Mutating a nanobody against a RidA family protein

The target is a RidA family protein from Actinomycetota.

Target sequence: MNEIVVPAGIAPPAANYALGVVTTEATRWLHTAGVVATRPDGSVPPSIEEQARTVWNNVGAILEAAAMPIASVVNVTTYVVAGVHLAPVMAARDRFMDGHLAASTLVVVPALARPDWLVEISLVAAR

Starting nanobody sequence: EVQLVESGGGLVQPGGSLRLSCAASGFTSDSDYDYWVRQAPGKGLEWVSEIETEDDDTKYPDSVKGRFTISRDNAKNTLYLQMNSLRPEDTAVYYCAKFVLLPTGHVGEYRGQGTLVTVSS

Computed backbone of the complex, before any changes:
């Protein structure tokens, strides 16, 4: 069972995520790799909007293959290259999550492993 | 103490205009990104504008593009949202938010208390 924590006395989130998620008696866990915006043909779209959408499509394929619903996602870590707009990245997550809130970390980095990669996401699901 | 205080909300007829202000205080360094987000009754947060503070590059979702304009006045330490051609679906509590890149590499996230905008005839 996954339960959102709402602590008193600290600032509420400025985006659609939970400050914490408590997982109890989970029998199935999914840990993804760092997922980037690589299409099946190996290409990477040029824009942050297209990359964010492609990353979430790839995450969706992993969740489906593991039979893990969106509601089981408990933690999302997002790495974004310095200088790109953050709002499209957060909007792509929100669209994918469709009202589901998970714990979330966003970190701005100087670069990812390849210069054309603008965003990389990993997540944990538990049910 | 870091504070963001929104003002300028109110009741306006469809097709009308409003200008929201966000007064910032207590920050030791400039933010890297400034936002306006809104929350309609019973809904999650929806971003409606972003400005990168270094080069003033702006971004809008399609739902408000061409109608809303984000701007900054650095001398007054104030963020603005000009809202034109308002529609009933723009009814929401509007928040300003600031994202600051911390020396640790993490993003510090700050949000104000909000100002209500009601678009109704």
């Amino acid at each position: 069972m996954n339960e959102i924590v709402v602590p008193a006395g600290i600032a509420p989130p400025a985006a659609n995520y939970a400050l914490g998620v408590v997982t109890t008696e989970a029998t199935r866990w999914l840990h993804t790799a760092g997922v980037v915006a690589t299409r099946p043909d190996g290409s990477v779209p040029p824009s942050i909007e297209e990359q964010a959408r492609t990353v979430w499509n790839n995450v969706g394929a992993i969740l489906e293959a593991a039979a893990m619903p969106i509601a089981s996602v408990v933690n999302v870590t997002t790495y974004v290259v310095a200088g790109v707009h953050l709002a499209p990245v957060m909007a792509a997550r929100d669209r994918f999550m469709d009202g589901h809130l998970a714990a979330s970390t966003l970190v701005v980095v100087p670069a990812l492993a390849r210069p054309d990669w603008l965003v990389e996401i990993s997540l944990v699901a538990a049910r | 103490e870091v504070q963001l205080v929104e003002s300028g909300g109110g009741l306006v007829q469809p097709g009308g205009s409003l200008r929201l202000s966000c007064a910032a205080s207590g920050f030791t360094s400039d933010s890297d990104y400034d936002y306006w987000v809104r929350q309609a009754p019973g809904k999650g947060l929806e971003w409606v504008s972003e400005i990168e503070t270094e080069d003033d590059d702006t971004k809008y979702p399609d739902s408000v593009k061409g109608r809303f304009t984000i701007s900054r006045d650095n001398a007054k330490n104030t963020l603005y949202l000009q809202m034109n051609s308002l529609r009933p679906e723009d009814t929401a509590v509007y928040y300003c938010a600031k994202f600051v890149l911390l020396p640790t590499g993490h993003v510090g996230e700050y949000r104000g208390q909000g100002t209500l905008v009601t678009v109704s005839s």

Nothing here is measured: every structure and every effect on binding is a prediction.

Trial 1. If p.Lys59Leu, p.Glu109Gly and p.Tyr110Leu are made in the binder (numbered sequentially, not by an antibody scheme), binding is predicted to be better. In CDR2, Leu59 gives up a salt bridge to target Glu49 but still rests on target His85 and Pro88, rings that suit a nonpolar neighbour. In CDR3, Gly109 loses the hydrogen bonds to target Ala14 and Tyr17, and Leu110 only grazes the target. Elsewhere, binder Glu52 gains a hydrogen bond to target His85, and the backbones of binder Val107 and target Leu106 pair up. These gains may outweigh the losses. All three mutations pass into the parent, the best design so far, on which each new trial builds.

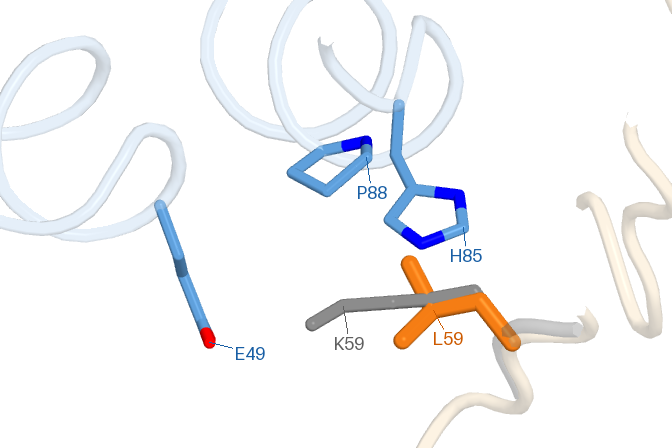
Binder p.Lys59Leu, with the old side chain in gray, the new one in orange, and target Glu49, His85 and Pro88 in blue. These views use one predicted model apiece and draw its polar contacts as dashes; only those that persist from model to model count as bonds in the text.

Trial 2. The prediction for p.His106Arg, in summary, is a neutral change. His106 in CDR3 lies against target Val107, whereas arginine only brushes target Thr105, Leu106 and Val107. The histidine's packing therefore seems dispensable, but the parent stays as it is.

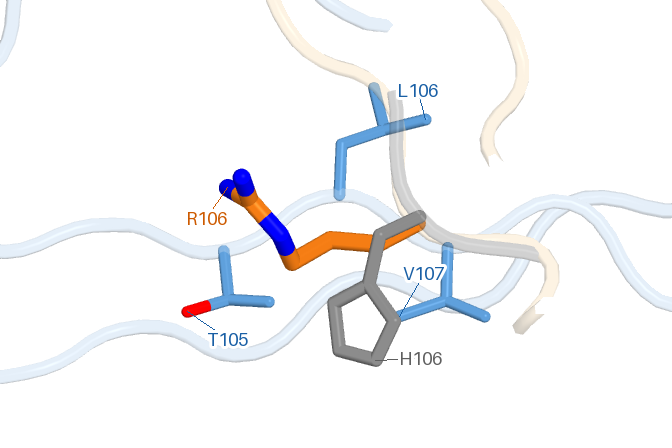
Binder p.His106Arg beside target Thr105, Leu106 and Val107.

Trial 3. The variant with p.Asp57Ser, p.Leu101Phe and p.Gly105His is expected to bind the target worse. The shorter Ser57 loses the hydrogen bond to target His85. Phe101 still meets target Val108, but His105 lacks glycine's backbone hydrogen bond to that residue, and the bond between binder Val107 and target Leu106 also goes. Glycine may allow a bend that lays CDR3 along this target strand, although the three effects cannot be separated.

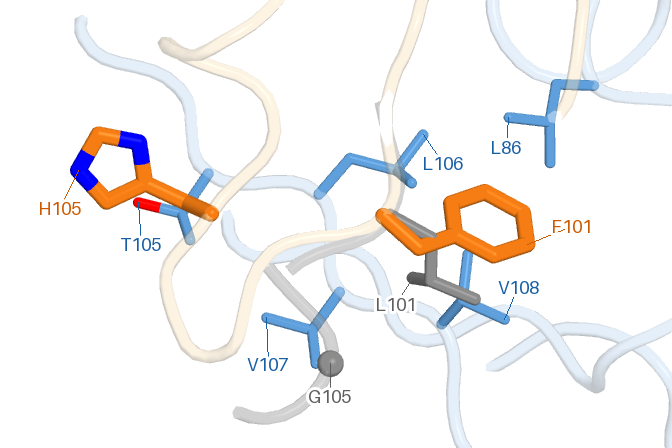
Binder p.Leu101Phe and p.Gly105His with target Leu86 and Thr105 to Val108.

Trial 4. In silico, p.Thr58Ser should leave affinity about where it is. Either residue at this CDR2 position makes only glancing contact with target His85. Serine keeps the hydroxyl and drops a methyl group that apparently contributes little. The parent retains threonine.

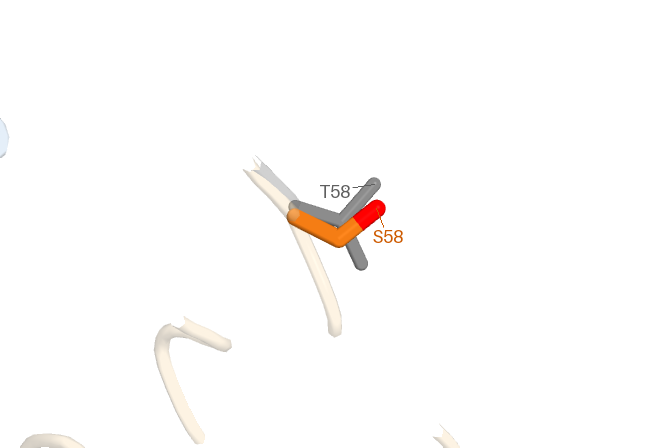
Binder p.Thr58Ser, with no target residue near enough to draw.

Trial 5. As far as predicted binding goes, combining p.Tyr35Met, p.Leu59Ala and p.Phe99Gln is highly detrimental. Binder Tyr35 in CDR1 and Phe99 in CDR3 both lean on Met90 in a target helix, and neither replacement does. The small Ala59 no longer reaches target Pro88, and binder Tyr33 and Asp57 lose their hydrogen bonds to the target. New packing by binder Trp47 and Val107 does not compensate. Removing so much nonpolar contact from the helix is a plausible cause.

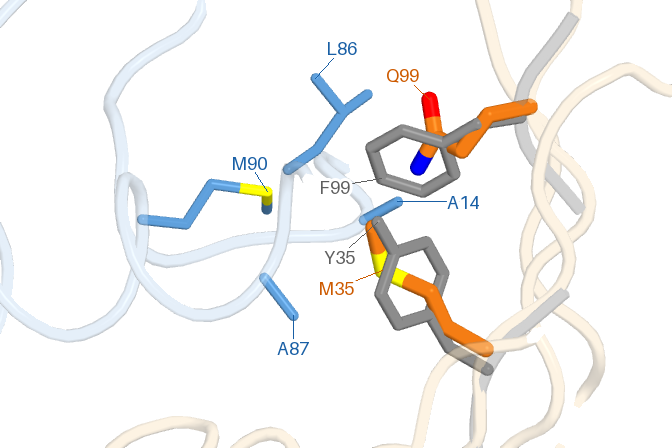
Binder p.Tyr35Met and p.Phe99Gln with target Ala14, Leu86, Ala87 and Met90.

Trial 6. With p.Tyr33Leu, p.Phe99Tyr and p.Gly109Met, the binder is predicted to associate with the target far less readily than the parent does. The variant cannot be placed reliably, so its contacts are unknown. In the parent, Tyr33 hydrogen-bonds to the backbone of target Val84, which a leucine side chain cannot do. Phe99 sits against target Ala14 and Met90, where an added hydroxyl might be unwelcome.

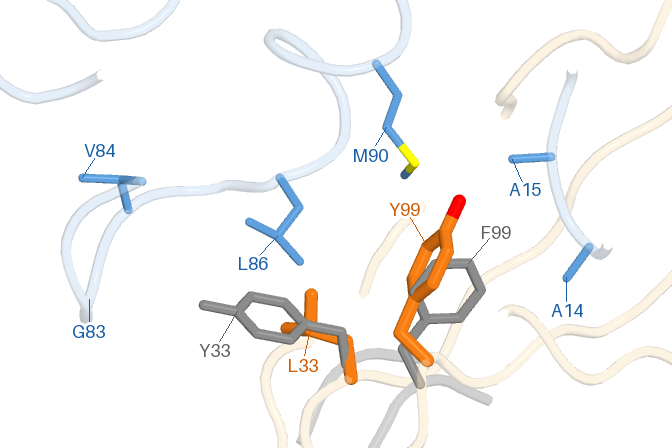
Binder p.Phe99Tyr and p.Tyr33Leu laid onto the parent's pose, with target Ala14, Ala15, Gly83, Val84, Leu86 and Met90.

Trial 7. If p.Leu101Ile is made, modelled binding improves. Both isomers pack against target Val108, so the contacts do not explain the gain. Isoleucine branches closer to the backbone and favors extended conformations, which might steady CDR3 beside the target strand. Ile101 joins the parent.

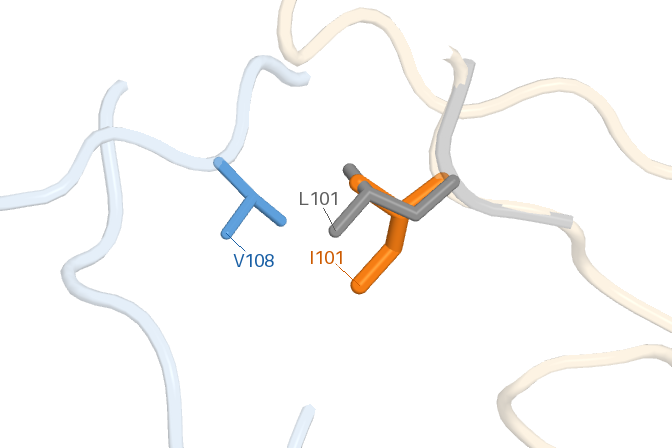
Binder p.Leu101Ile next to target Val108.

Trial 8. In summary, p.Phe99Leu is a large predicted setback. Phenylalanine bridges target Ala14 and Met90, while leucine reaches neither and merely skims target Leu86. Binder Tyr35 also slips off target Ala87, though binder Arg111 gains a hydrogen bond to the backbone of target Pro13. This single mutation suggests that being hydrophobic is not enough at position 99, and that the ring's size and shape matter.

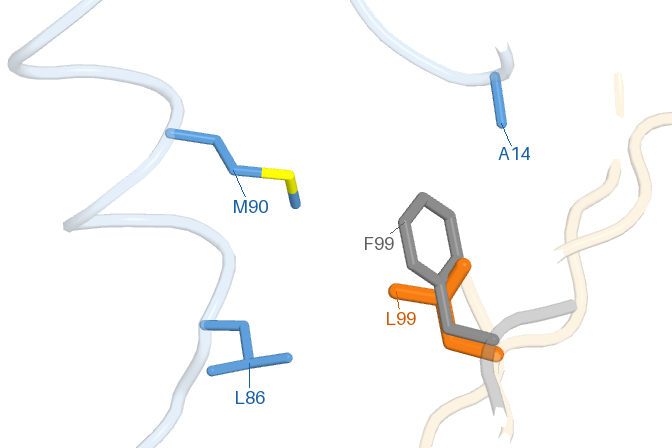
Binder p.Phe99Leu among target Ala14, Leu86 and Met90.

Trial 9. The p.Thr58Gly variant is predicted to bind worse. Position 58 loses its faint contact with target His85, and the neighbouring binder Asp57 loses its hydrogen bond to that histidine. Since serine is tolerated, the likely problem is glycine's flexibility, which could loosen CDR2. A residue can matter by positioning its neighbours.

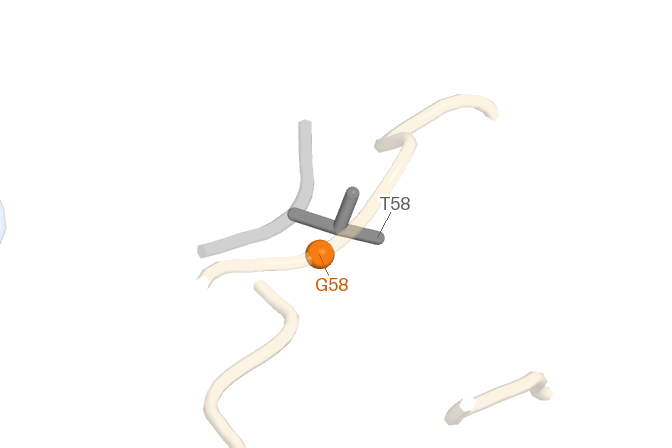
Binder p.Thr58Gly, with no target residue within drawing range.

Trial 10. In silico, p.Glu54Asp should not appreciably alter affinity. Neither residue at this CDR2 position has a lasting contact with the target, and the mutation preserves the charge while shortening the side chain by one carbon. It is not carried forward.

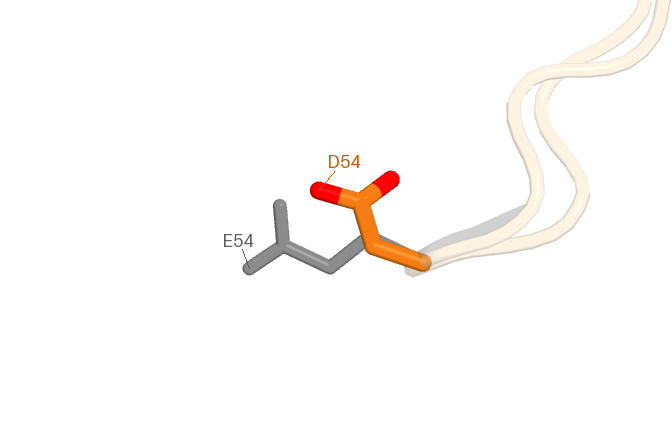
Binder p.Glu54Asp, with no target residue close enough to show.

Trial 11. For binding the target, the set p.Asp55Gly, p.Phe99Ile and p.Leu110Tyr is computed to be detrimental. Position 55 makes no stable contact before or after, and position 110 stays at the fringe. Ile99 trades target Ala14 and Met90 for target Leu86. CDR3 also loosens its hold on the strand: binder His106 leaves target Val107, and binder Val107 loses its backbone bond to target Leu106. Given trial 8, the missing phenyl ring is a reasonable suspect, though it is not isolated here.

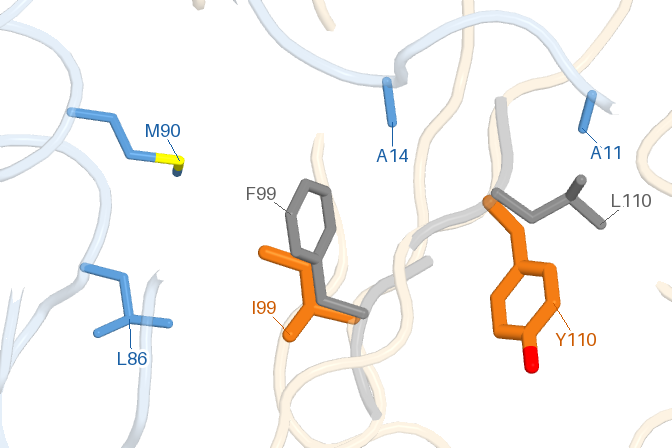
Binder p.Phe99Ile and p.Leu110Tyr with target Ala11, Ala14, Leu86 and Met90.

Trial 12. The p.Leu110Ile variant is expected to associate with the target about as readily as the parent. Leucine lightly touches target Ala11 and Ala14, and isoleucine only the latter. With so little contact, the position of the branch seems unimportant, and Leu110 stays.

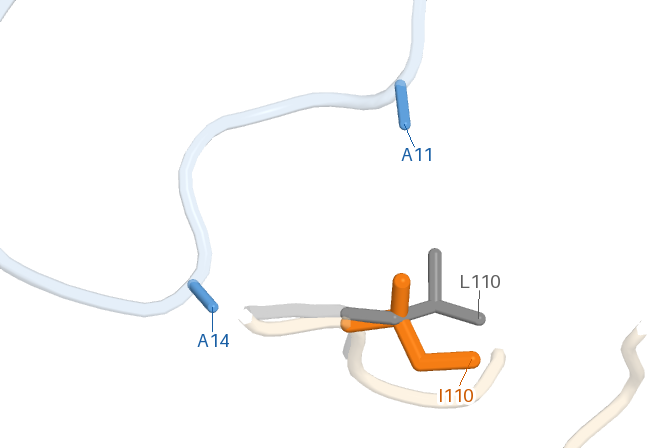
Binder p.Leu110Ile near target Ala11 and Ala14.

Trial 13. If p.Leu59Lys, p.Thr104Ser and p.Gly108Leu are made, predicted binding is poorer. Lys59 restores the salt bridge to target Glu49, and binder Arg111 gains a hydrogen bond to the backbone of target Pro13. Position 104 still just brushes target Val107, and binder position 108 remains without steady contact. No lost contact accounts for the decline, and added polar contacts evidently do not guarantee a gain.

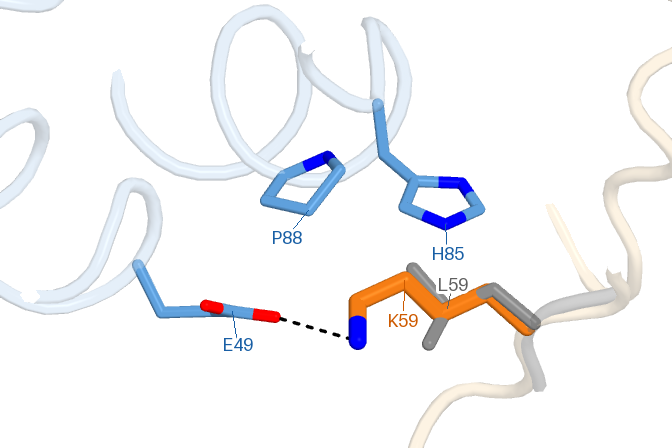
Binder p.Leu59Lys with target Glu49, His85 and Pro88.

Trial 14. The computed verdict on p.Tyr33His is a setback. Histidine keeps this CDR1 position against target Leu86 but loses the hydrogen bond to the backbone of target Val84. The smaller ring probably cannot place a polar group as far out as tyrosine's hydroxyl.

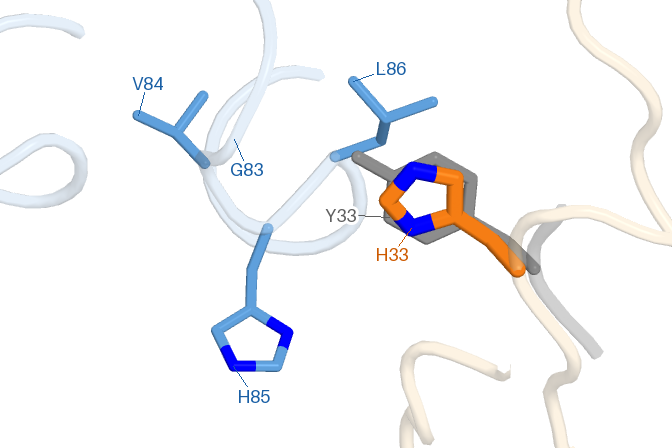
Binder p.Tyr33His beside target Gly83, Val84, His85 and Leu86.

Trial 15. The variant carrying p.Tyr33Arg, p.Glu50Val and p.Gly105Leu is predicted to bind far worse. No dependable bound arrangement emerges, so only the parent offers clues. There, Glu50 hydrogen-bonds to target His85 and to the backbone of target Leu86 and Ala87. A carboxylate suits the exposed amides at the start of a helix, and valine cannot replace it. The other mutations put at risk the bonds from binder Tyr33 to target Val84 and from binder Gly105 to target Val108, so any of the three could be responsible.

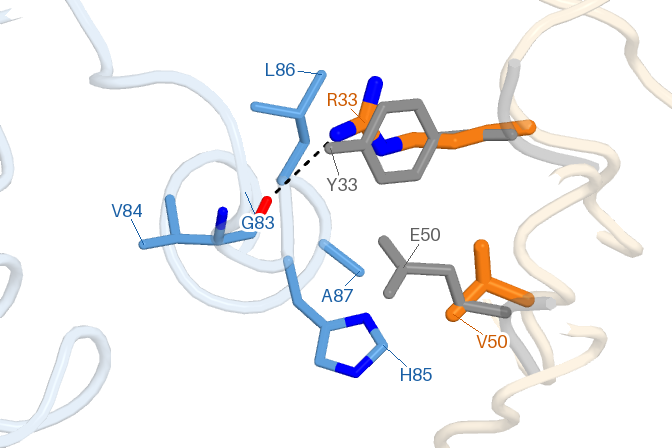
Binder p.Tyr33Arg and p.Glu50Val with target Gly83 to Ala87.

Trial 16. In silico, p.Asp57Gln, p.Phe99Tyr and p.Gly105Val together should lower affinity sharply. Gln57 loses the hydrogen bond to target His85, and Tyr99 fails to settle on target Ala14 and Met90. Val105 loses the backbone bond to target Val108, and binder Val107 loses its bond to target Leu106. The pattern echoes trial 3 and again suggests that a side chain at position 105 disturbs strand pairing.

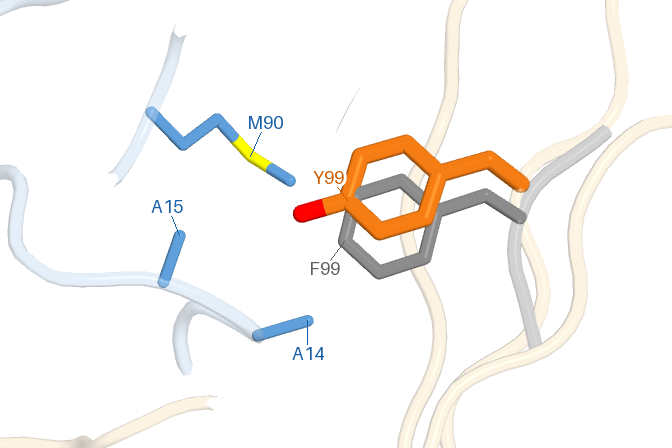
Binder p.Phe99Tyr with target Ala14, Ala15 and Met90.

Trial 17. As far as modelled binding goes, p.Leu59Lys alone is detrimental. Lysine lies against target His85 and Pro88 as leucine does, this time without a salt bridge, and binder Trp47 gains contact with target Ala91. Partly shielding a charge from water may carry a cost that leucine avoids, which would also fit trial 13. This reversal supports a real contribution from Leu59 in trial 1.

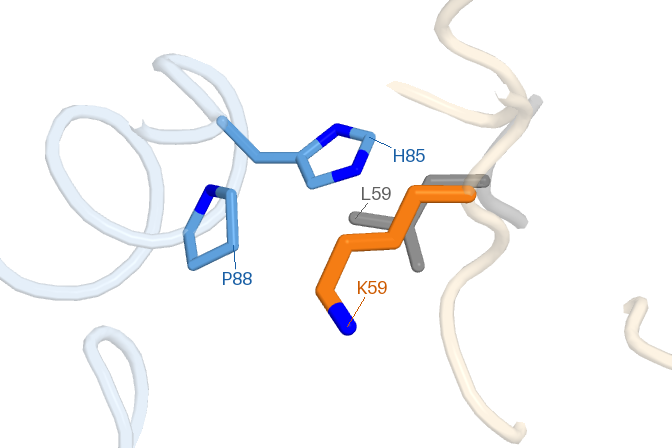
Binder p.Leu59Lys against target His85 and Pro88.

Trial 18. The p.Tyr35His variant is predicted to associate with the target more readily than the parent. His35 keeps contact with target Ala87 and gives up target Met90. Meanwhile binder Tyr33 gains packing on target His85, and binder Glu50 and Phe99 both close in on target Leu86. The smaller ring may let its neighbours settle against the helix. Unlike in trial 5, Phe99 is still there to cover target Met90. His35 is kept.

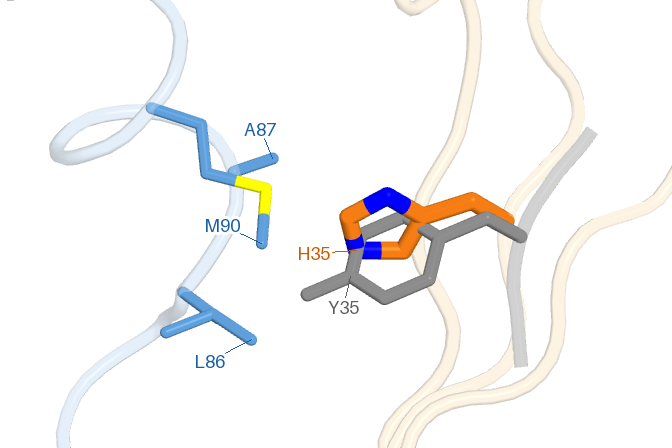
Binder p.Tyr35His with target Leu86, Ala87 and Met90.

The best design overall carries p.Tyr35His, p.Lys59Leu, p.Leu101Ile, p.Glu109Gly and p.Tyr110Leu. It is predicted to bind far better than the starting nanobody, and its interface is modelled with confidence.

Final sequence: EVQLVESGGGLVQPGGSLRLSCAASGFTSDSDYDHWVRQAPGKGLEWVSEIETEDDDTLYPDSVKGRFTISRDNAKNTLYLQMNSLRPEDTAVYYCAKFVILPTGHVGGLRGQGTLVTVSS

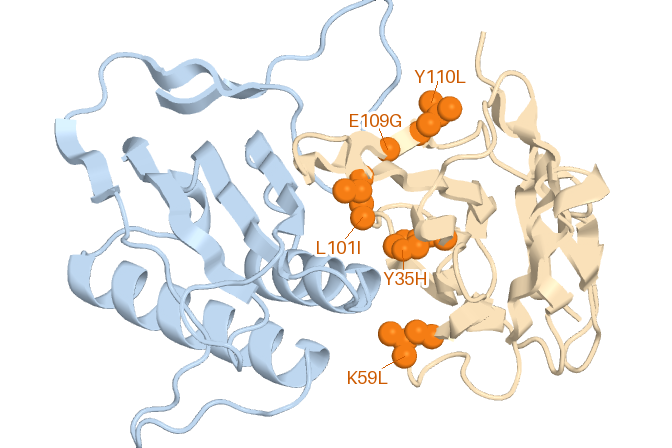
The whole final complex, with the target in pale blue, the binder in pale orange and the side chains that differ from the start as orange spheres.

The predictions favor a binder that surrounds the target segment from Val84 to Ala91. On the polar side, binder Glu50, Glu52 and Asp57 offer acidic groups to target His85, Glu50 also caps the helix, and Tyr33 reaches the backbone of target Val84. On the packing side, binder position 59 does better with leucine than lysine, position 35 does better with histidine than tyrosine, and framework Trp47 covers target Ala87 and Ala91. The strongest single preference is for phenylalanine at binder position 99, spanning target Ala14, Leu86 and Met90.

Along the target strand, the predictions favor backbone pairing from binder Gly105 and Val107, with isoleucine at position 101 against target Val108. Binder Leu45 and Arg111 meet the target loop from Ala14 to Asn16, though their importance is untested. Binder positions 54, 106 and 110 tolerate the single substitutions tried.

The changes to avoid are replacing Phe99, shortening Tyr33, returning lysine to position 59 and putting glycine at position 58. Replacing Glu50, Asp57 or Gly105 also looks risky for predicted binding, although that evidence comes only from combined mutations.